Edits to a nanobody designed against archaeal ribosomal protein eL30

The target is eL30, a protein of the large ribosomal subunit in Archaea.

Target sequence: MQEIERQIRMAVETGDVVLGSNQTIKLLKLGKPKLVIVAANCPAEIREDIEYYAELADVPVFVYPGTSMDLGDVCGRPHVVASMAVLDDGESDLIATVRKAMEEGAAPS

Starting nanobody: DVQLQESGGGLVQAGGSLRLSCAASGSGTVFNLMGWWRQAPGKEREFVARIDYFGRIKLADSVKGRFTISIDSAENTLALQMNRLKPEDTAVYYCFAYTATNYWGQGTQVTVSS

The site centres on a target strand, V61 to V63, flanked by helical residues R47 and E51 and by A101 and M102 near the end of the last helix. It extends to the N-terminus and to the C-terminal tail around P108. The binder initially meets it with all three CDR loops and part of its framework. Numbering is sequential along each chain, not by an antibody scheme. Every structure and effect reported here is computed by modelling the interface, not measured.

Round 1. F54->E/A100->Y is predicted to destabilize the complex greatly. In the starting design, binder F54 in CDR2 lies against target R47, E51 and V61, and A100 in CDR3 touches target M1 and I4. The variant has no reliable pose. Glutamate may be repelled by E51, or tyrosine may crowd the N-terminus, but the two effects cannot be separated.

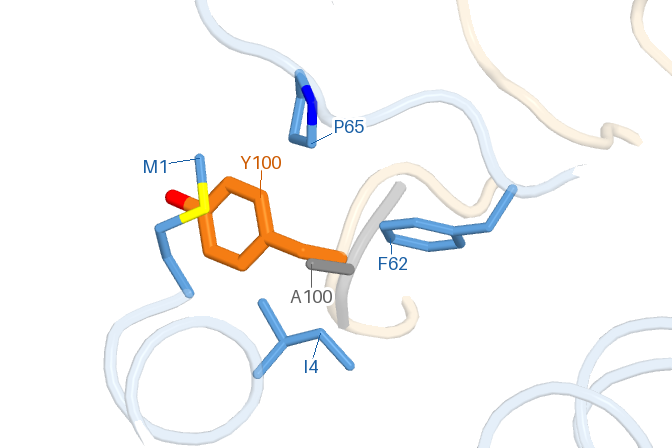
A100->Y, laid onto the earlier pose near target M1, I4, F62 and P65, with the old side chain gray, the new one orange and target residues blue. Only one of the repeated predictions is pictured each time, with dashes for its possible hydrogen bonds; the text follows the consensus of the predictions, so the two can differ.

Round 2. N102->F is predicted to stabilize the complex. Asparagine at this CDR3 position touches only target A106, whereas phenylalanine also covers A101 and G105. These small residues probably leave a shallow, nonpolar surface that suits a flat ring. The variant becomes the working design.

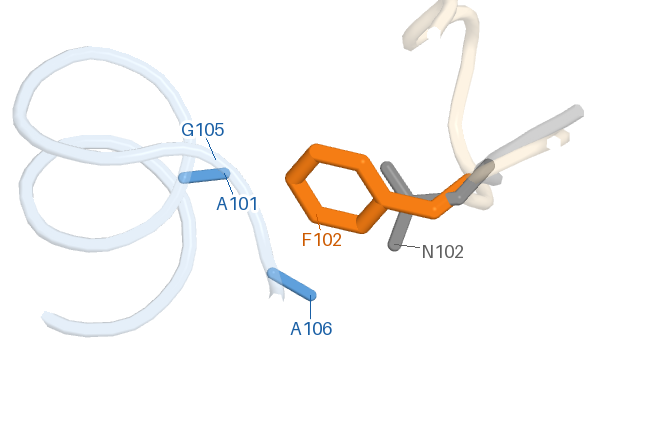
N102->F beside target A101, G105 and A106.

Round 3. With Y98->I/F102->L, the prediction is a strongly destabilized complex. Binder Y98 in CDR3 had rested on target F62, A101 and M102, next to the patch covered by binder F102, and the model now finds no dependable placement. Both replacements are hydrophobic, which suggests that ring shape or size matters at one or both positions.

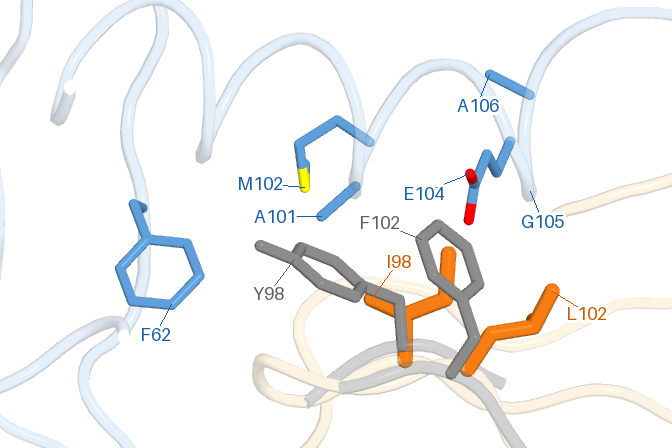
Y98->I/F102->L with target F62, A101, M102 and E104 to A106.

Round 4. N32->L/A100->P is expected to destabilize the complex severely. Binder N32 in CDR1 contacts target F62, V63 and M102 and forms a hydrogen bond to the V63 backbone. Leucine has no polar group to offer a strand edge, and proline could distort CDR3 where A100 meets target M1 and I4. Either might explain why the pose becomes uncertain.

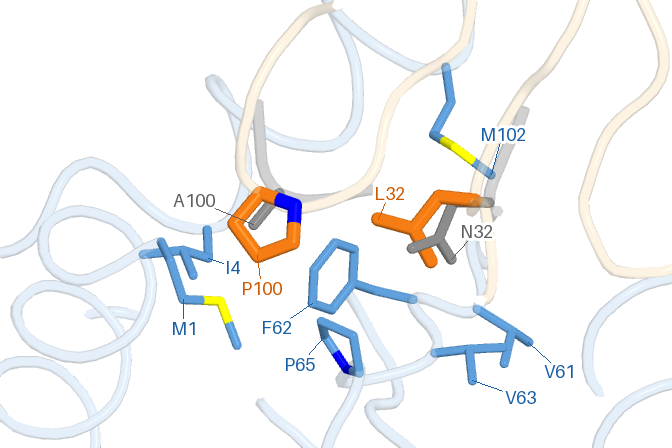
N32->L/A100->P, laid onto the earlier pose near target M1, I4, V61 to V63, P65 and M102.

Round 5. V30->A/F54->P is predicted to cause a large destabilization. In the working design, binder V30 in CDR1 touches target V63, while F54 spans R47, E51, V61 and V63. Both edits remove nonpolar surface from the same strand, and proline also constrains the CDR2 backbone. No trustworthy pose remains to show which matters more.

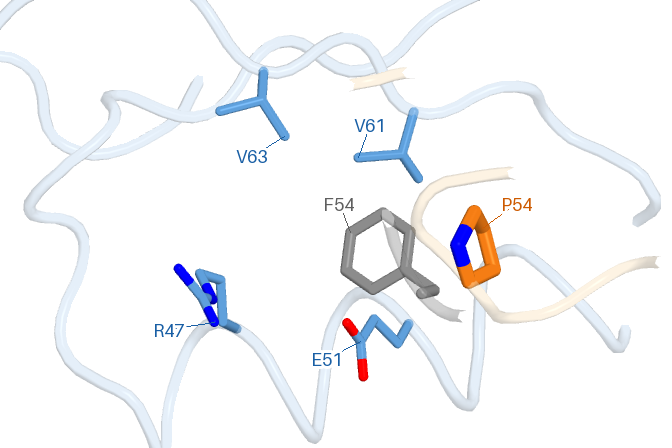
F54->P with target R47, E51, V61 and V63.

Round 6. D52->E/F54->Y is predicted to destabilize the complex. Binder D52 in CDR2 has no consistent target contact, while the longer glutamate reaches target M102. Tyrosine keeps all four partners of F54, although binder Y53 no longer lies against target R47. A carboxylate beside methionine or a hydroxyl near the valines could be costly to bury, but the contacts do not settle the cause.

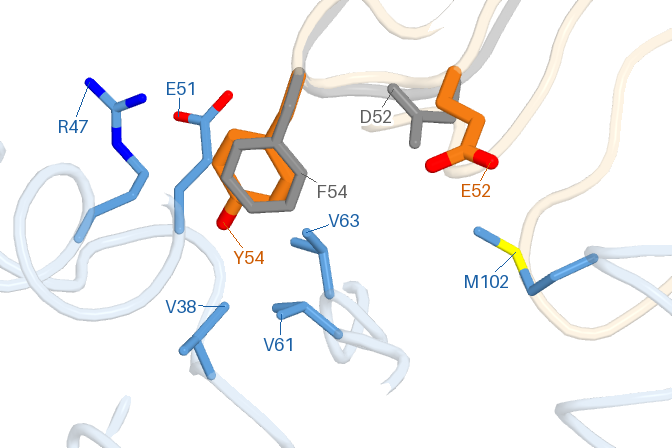
D52->E/F54->Y with target V38, R47, E51, V61, V63 and M102.

Round 7. For L33->N/Y53->R, a large destabilization is predicted. Binder L33 in CDR1 had touched target M102, and Y53 in CDR2 had touched target R47 and V63. The variant cannot be placed with confidence. Asparagine is a poor partner for methionine, and arginine brings a positive charge near R47, so either edit could be responsible.

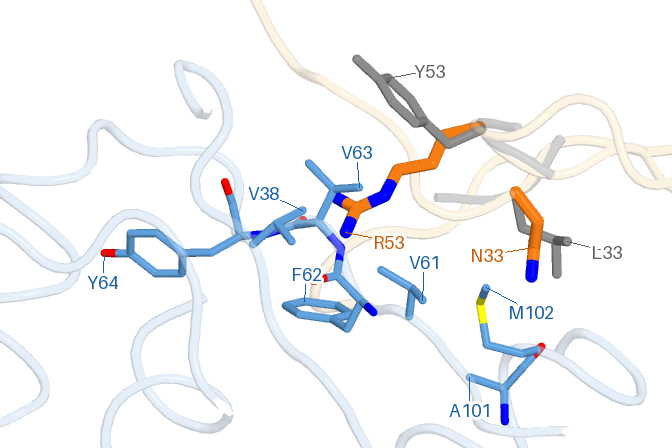
L33->N/Y53->R, laid onto the earlier pose near target V38, V61 to Y64, A101 and M102.

Round 8. L33->V leaves the predicted stability essentially unchanged. Valine still reaches target M102, so a shorter branched side chain appears sufficient. In the binder framework, W37 gains a hydrogen bond to the backbone of target E104, F47 meets E104 and R45 meets A107. Meanwhile, binder N32 loses target M102 and Y53 loses target R47. The edit is not kept.

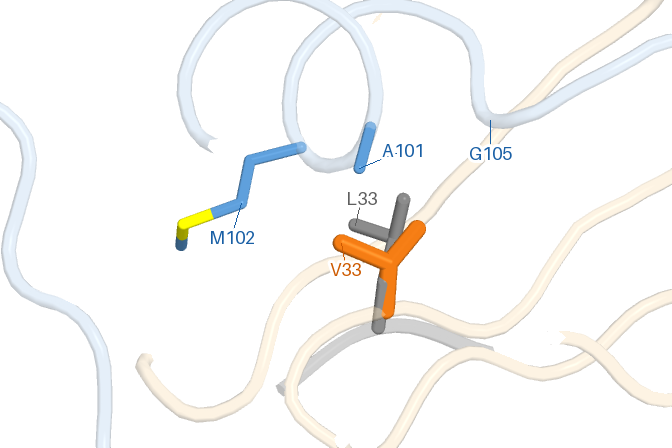
L33->V beside target A101, M102 and G105.

Round 9. K58->Y is predicted to have no appreciable effect on stability. The CDR2 lysine only grazes target E103, and tyrosine makes no lasting contact. The position seems to contribute little in this design, and lysine stays.

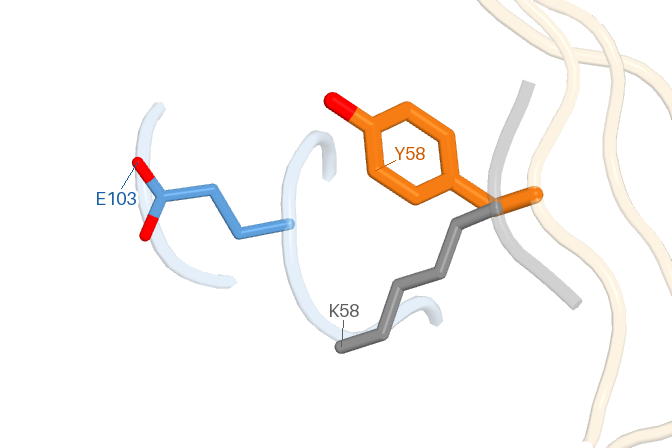
K58->Y near target E103.

Round 10. N32->F/D52->W is predicted to destabilize the complex sharply. One large ring replaces the binder asparagine that bonds to the backbone of target V63, and another replaces an aspartate with no regular target partner. The model gives no convincing pose. Crowding and loss of the hydrogen bond are both plausible causes.

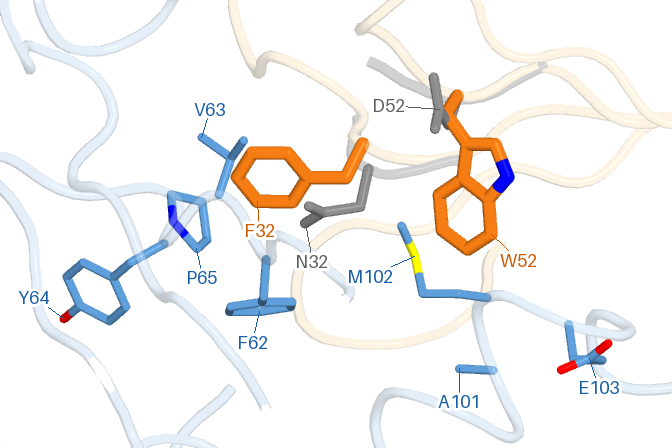
N32->F/D52->W, laid onto the earlier pose near target F62 to P65 and A101 to E103.

Round 11. L33->A is computed to destabilize the complex greatly. Where leucine sits against target M102, alanine only brushes A101 and M102. Binder W37 and F47 gain contacts with target E104, and R50 with E103, but these do not compensate. Because valine is tolerated, the likely explanation is that a methyl group is too small to fill the space beside M102.

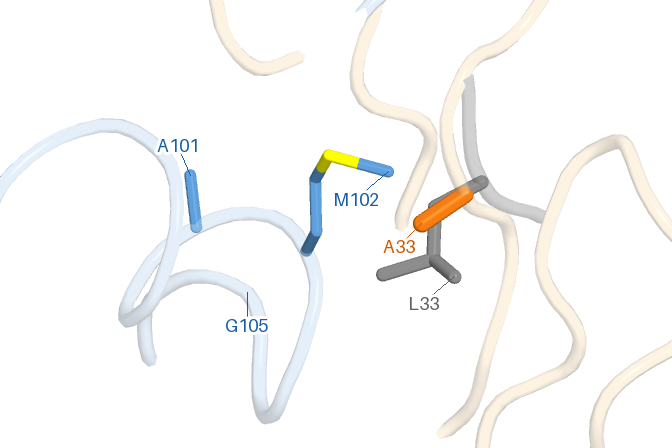
L33->A beside target A101, M102 and G105.

Round 12. A large destabilization is predicted for N32->M/R50->I. Binder N32 and R50, the latter in CDR2, form hydrogen bonds to the backbone of target V63 and M102, respectively. Both become nonpolar, and no reliable pose results. Every N32 replacement so far has this outcome, which suggests a need for asparagine, although each comes with a second edit.

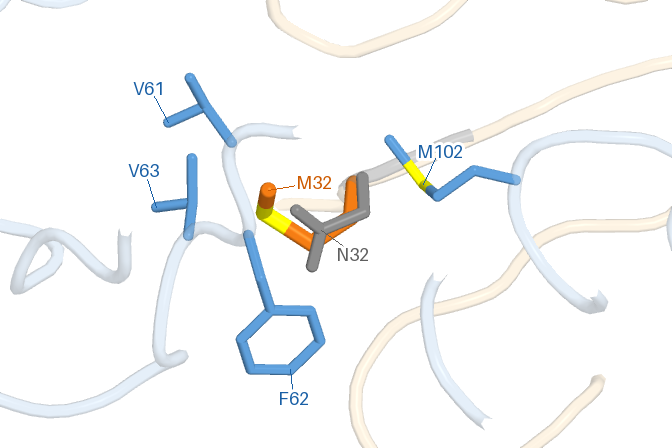
N32->M, laid onto the earlier pose near target V61 to V63 and M102.

Round 13. F54->G/T99->V is predicted to destabilize the complex. Glycine gives up the ring's broad contact with target R47, E51, V61 and V63, leaving only a faint touch on E51. In CDR3, threonine had skimmed target F62, whereas valine rests on P65. Binder Y53 also gains a hydrogen bond to target R47. The lost ring probably outweighs these gains, though a pose survives without it.

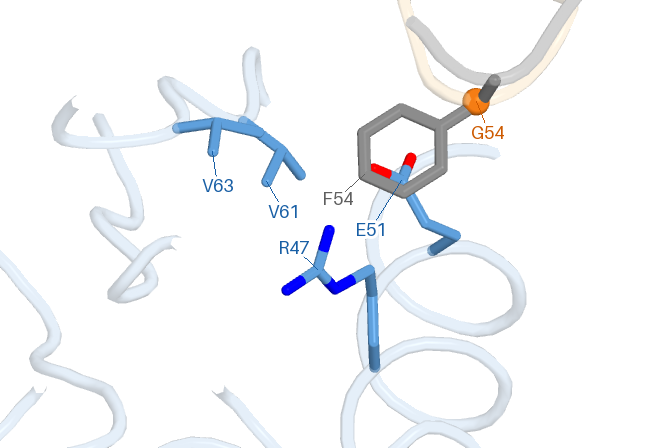
F54->G with target R47, E51, V61 and V63.

Round 14. Y53->I is expected to destabilize the complex strongly. Tyrosine lies against target R47 and V63, while isoleucine touches E51 instead. Losing the R47 contact carries no net penalty in round 8, so that alone is an unlikely cause. The ring's reach toward V63, or its support of the CDR2 conformation, may matter more.

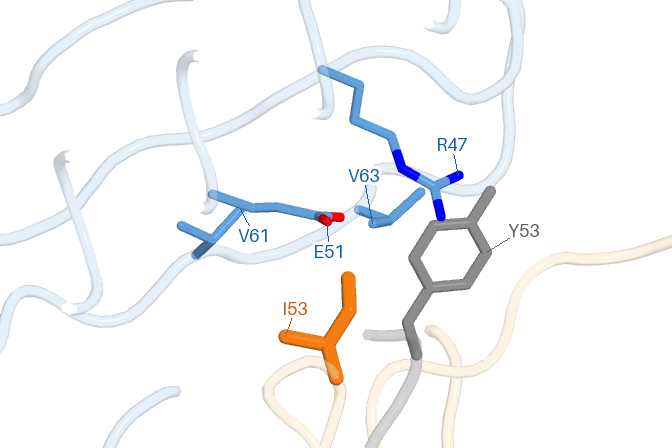
Y53->I with target R47, E51, V61 and V63.

Round 15. D52->T/Y98->F is predicted to stabilize the complex greatly. Threonine lightly touches target M102, where aspartate had no stable contact, and phenylalanine keeps the tyrosine's partners, target F62, A101 and M102. Removing a charge and a hydroxyl may make this nonpolar patch easier to bury, but neither edit is tested alone. Binder W37, R45 and F47 gain the same contacts as in round 8, while N32 loses target M102, Y53 loses R47 and A100 loses I4. Those similar shifts are neutral in round 8, so they hardly explain the gain. Both edits enter the working design.

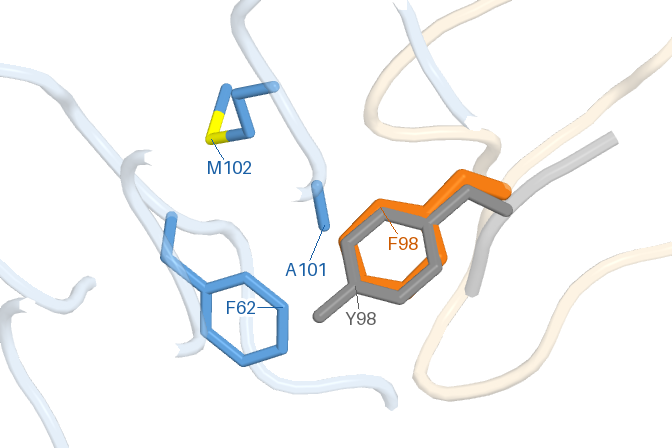
Y98->F beside target F62, A101 and M102.

Round 16. F31->I/L33->V is predicted to stabilize the complex. Neither side chain at CDR1 position 31 makes a persistent target contact, and valine preserves the leucine's contact with target M102. Binder R50 gains a salt bridge to target E103. L33->V alone is neutral in an earlier background, so the benefit may come from F31->I reshaping the loop, from the pair, or from the changed surroundings. Both edits are kept.

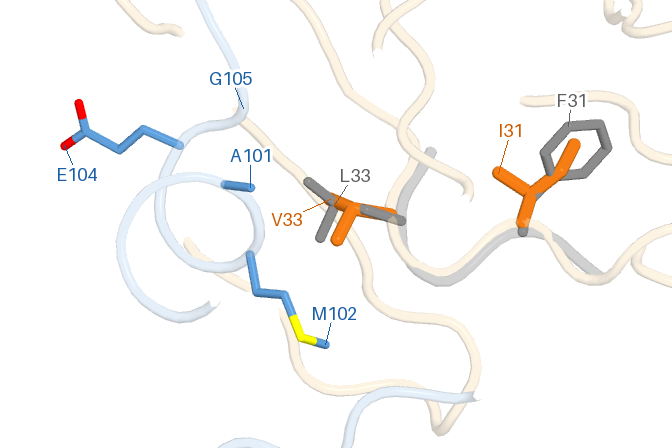
F31->I/L33->V with target A101, M102, E104 and G105.

The best design overall is that of round 16, which carries F31->I/L33->V/D52->T/Y98->F/N102->F. Its interface is modelled with confidence, and its complex is predicted to be far more stable than the starting one.

Final nanobody: DVQLQESGGGLVQAGGSLRLSCAASGSGTVINVMGWWRQAPGKEREFVARITYFGRIKLADSVKGRFTISIDSAENTLALQMNRLKPEDTAVYYCFAFTATFYWGQGTQVTVSS

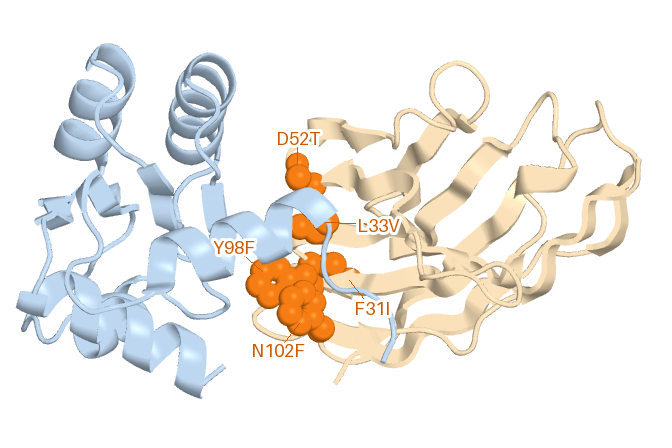
The whole final complex, with the target pale blue, the binder pale orange and side chains that differ from the start as orange spheres.

Against this target, the predictions favor nonpolar coverage of F62, A101, M102 and the surface around G105. The clearest single-edit evidence supports phenylalanine at binder position 102, valine or leucine rather than alanine at 33, and tyrosine rather than isoleucine at 53. Paired edits support phenylalanine at 98 together with a small, uncharged threonine at 52, and phenylalanine at 54 across target R47, E51, V61 and V63. Isoleucine at 31 accompanies a gain without a steady target contact.

Around this core, the predictions favor retaining the polar contacts: binder N32 with the backbone of target V63, R50 with the M102 backbone and E103, and R56 with E51. Binder W37, R45 and W104 hold the target's tail around P108, although they and R56 are never varied. K58 forms salt bridges to target E103 and E104 in the final model but is replaceable earlier.

The predictions disfavor alanine at binder position 33 and isoleucine at 53. With less certainty, because the edits come in pairs, they also disfavor hydrophobic replacements for N32 or R50, glutamate or tryptophan at 52, tyrosine or proline at 100, and loss of the rings at 54, 98 and 102.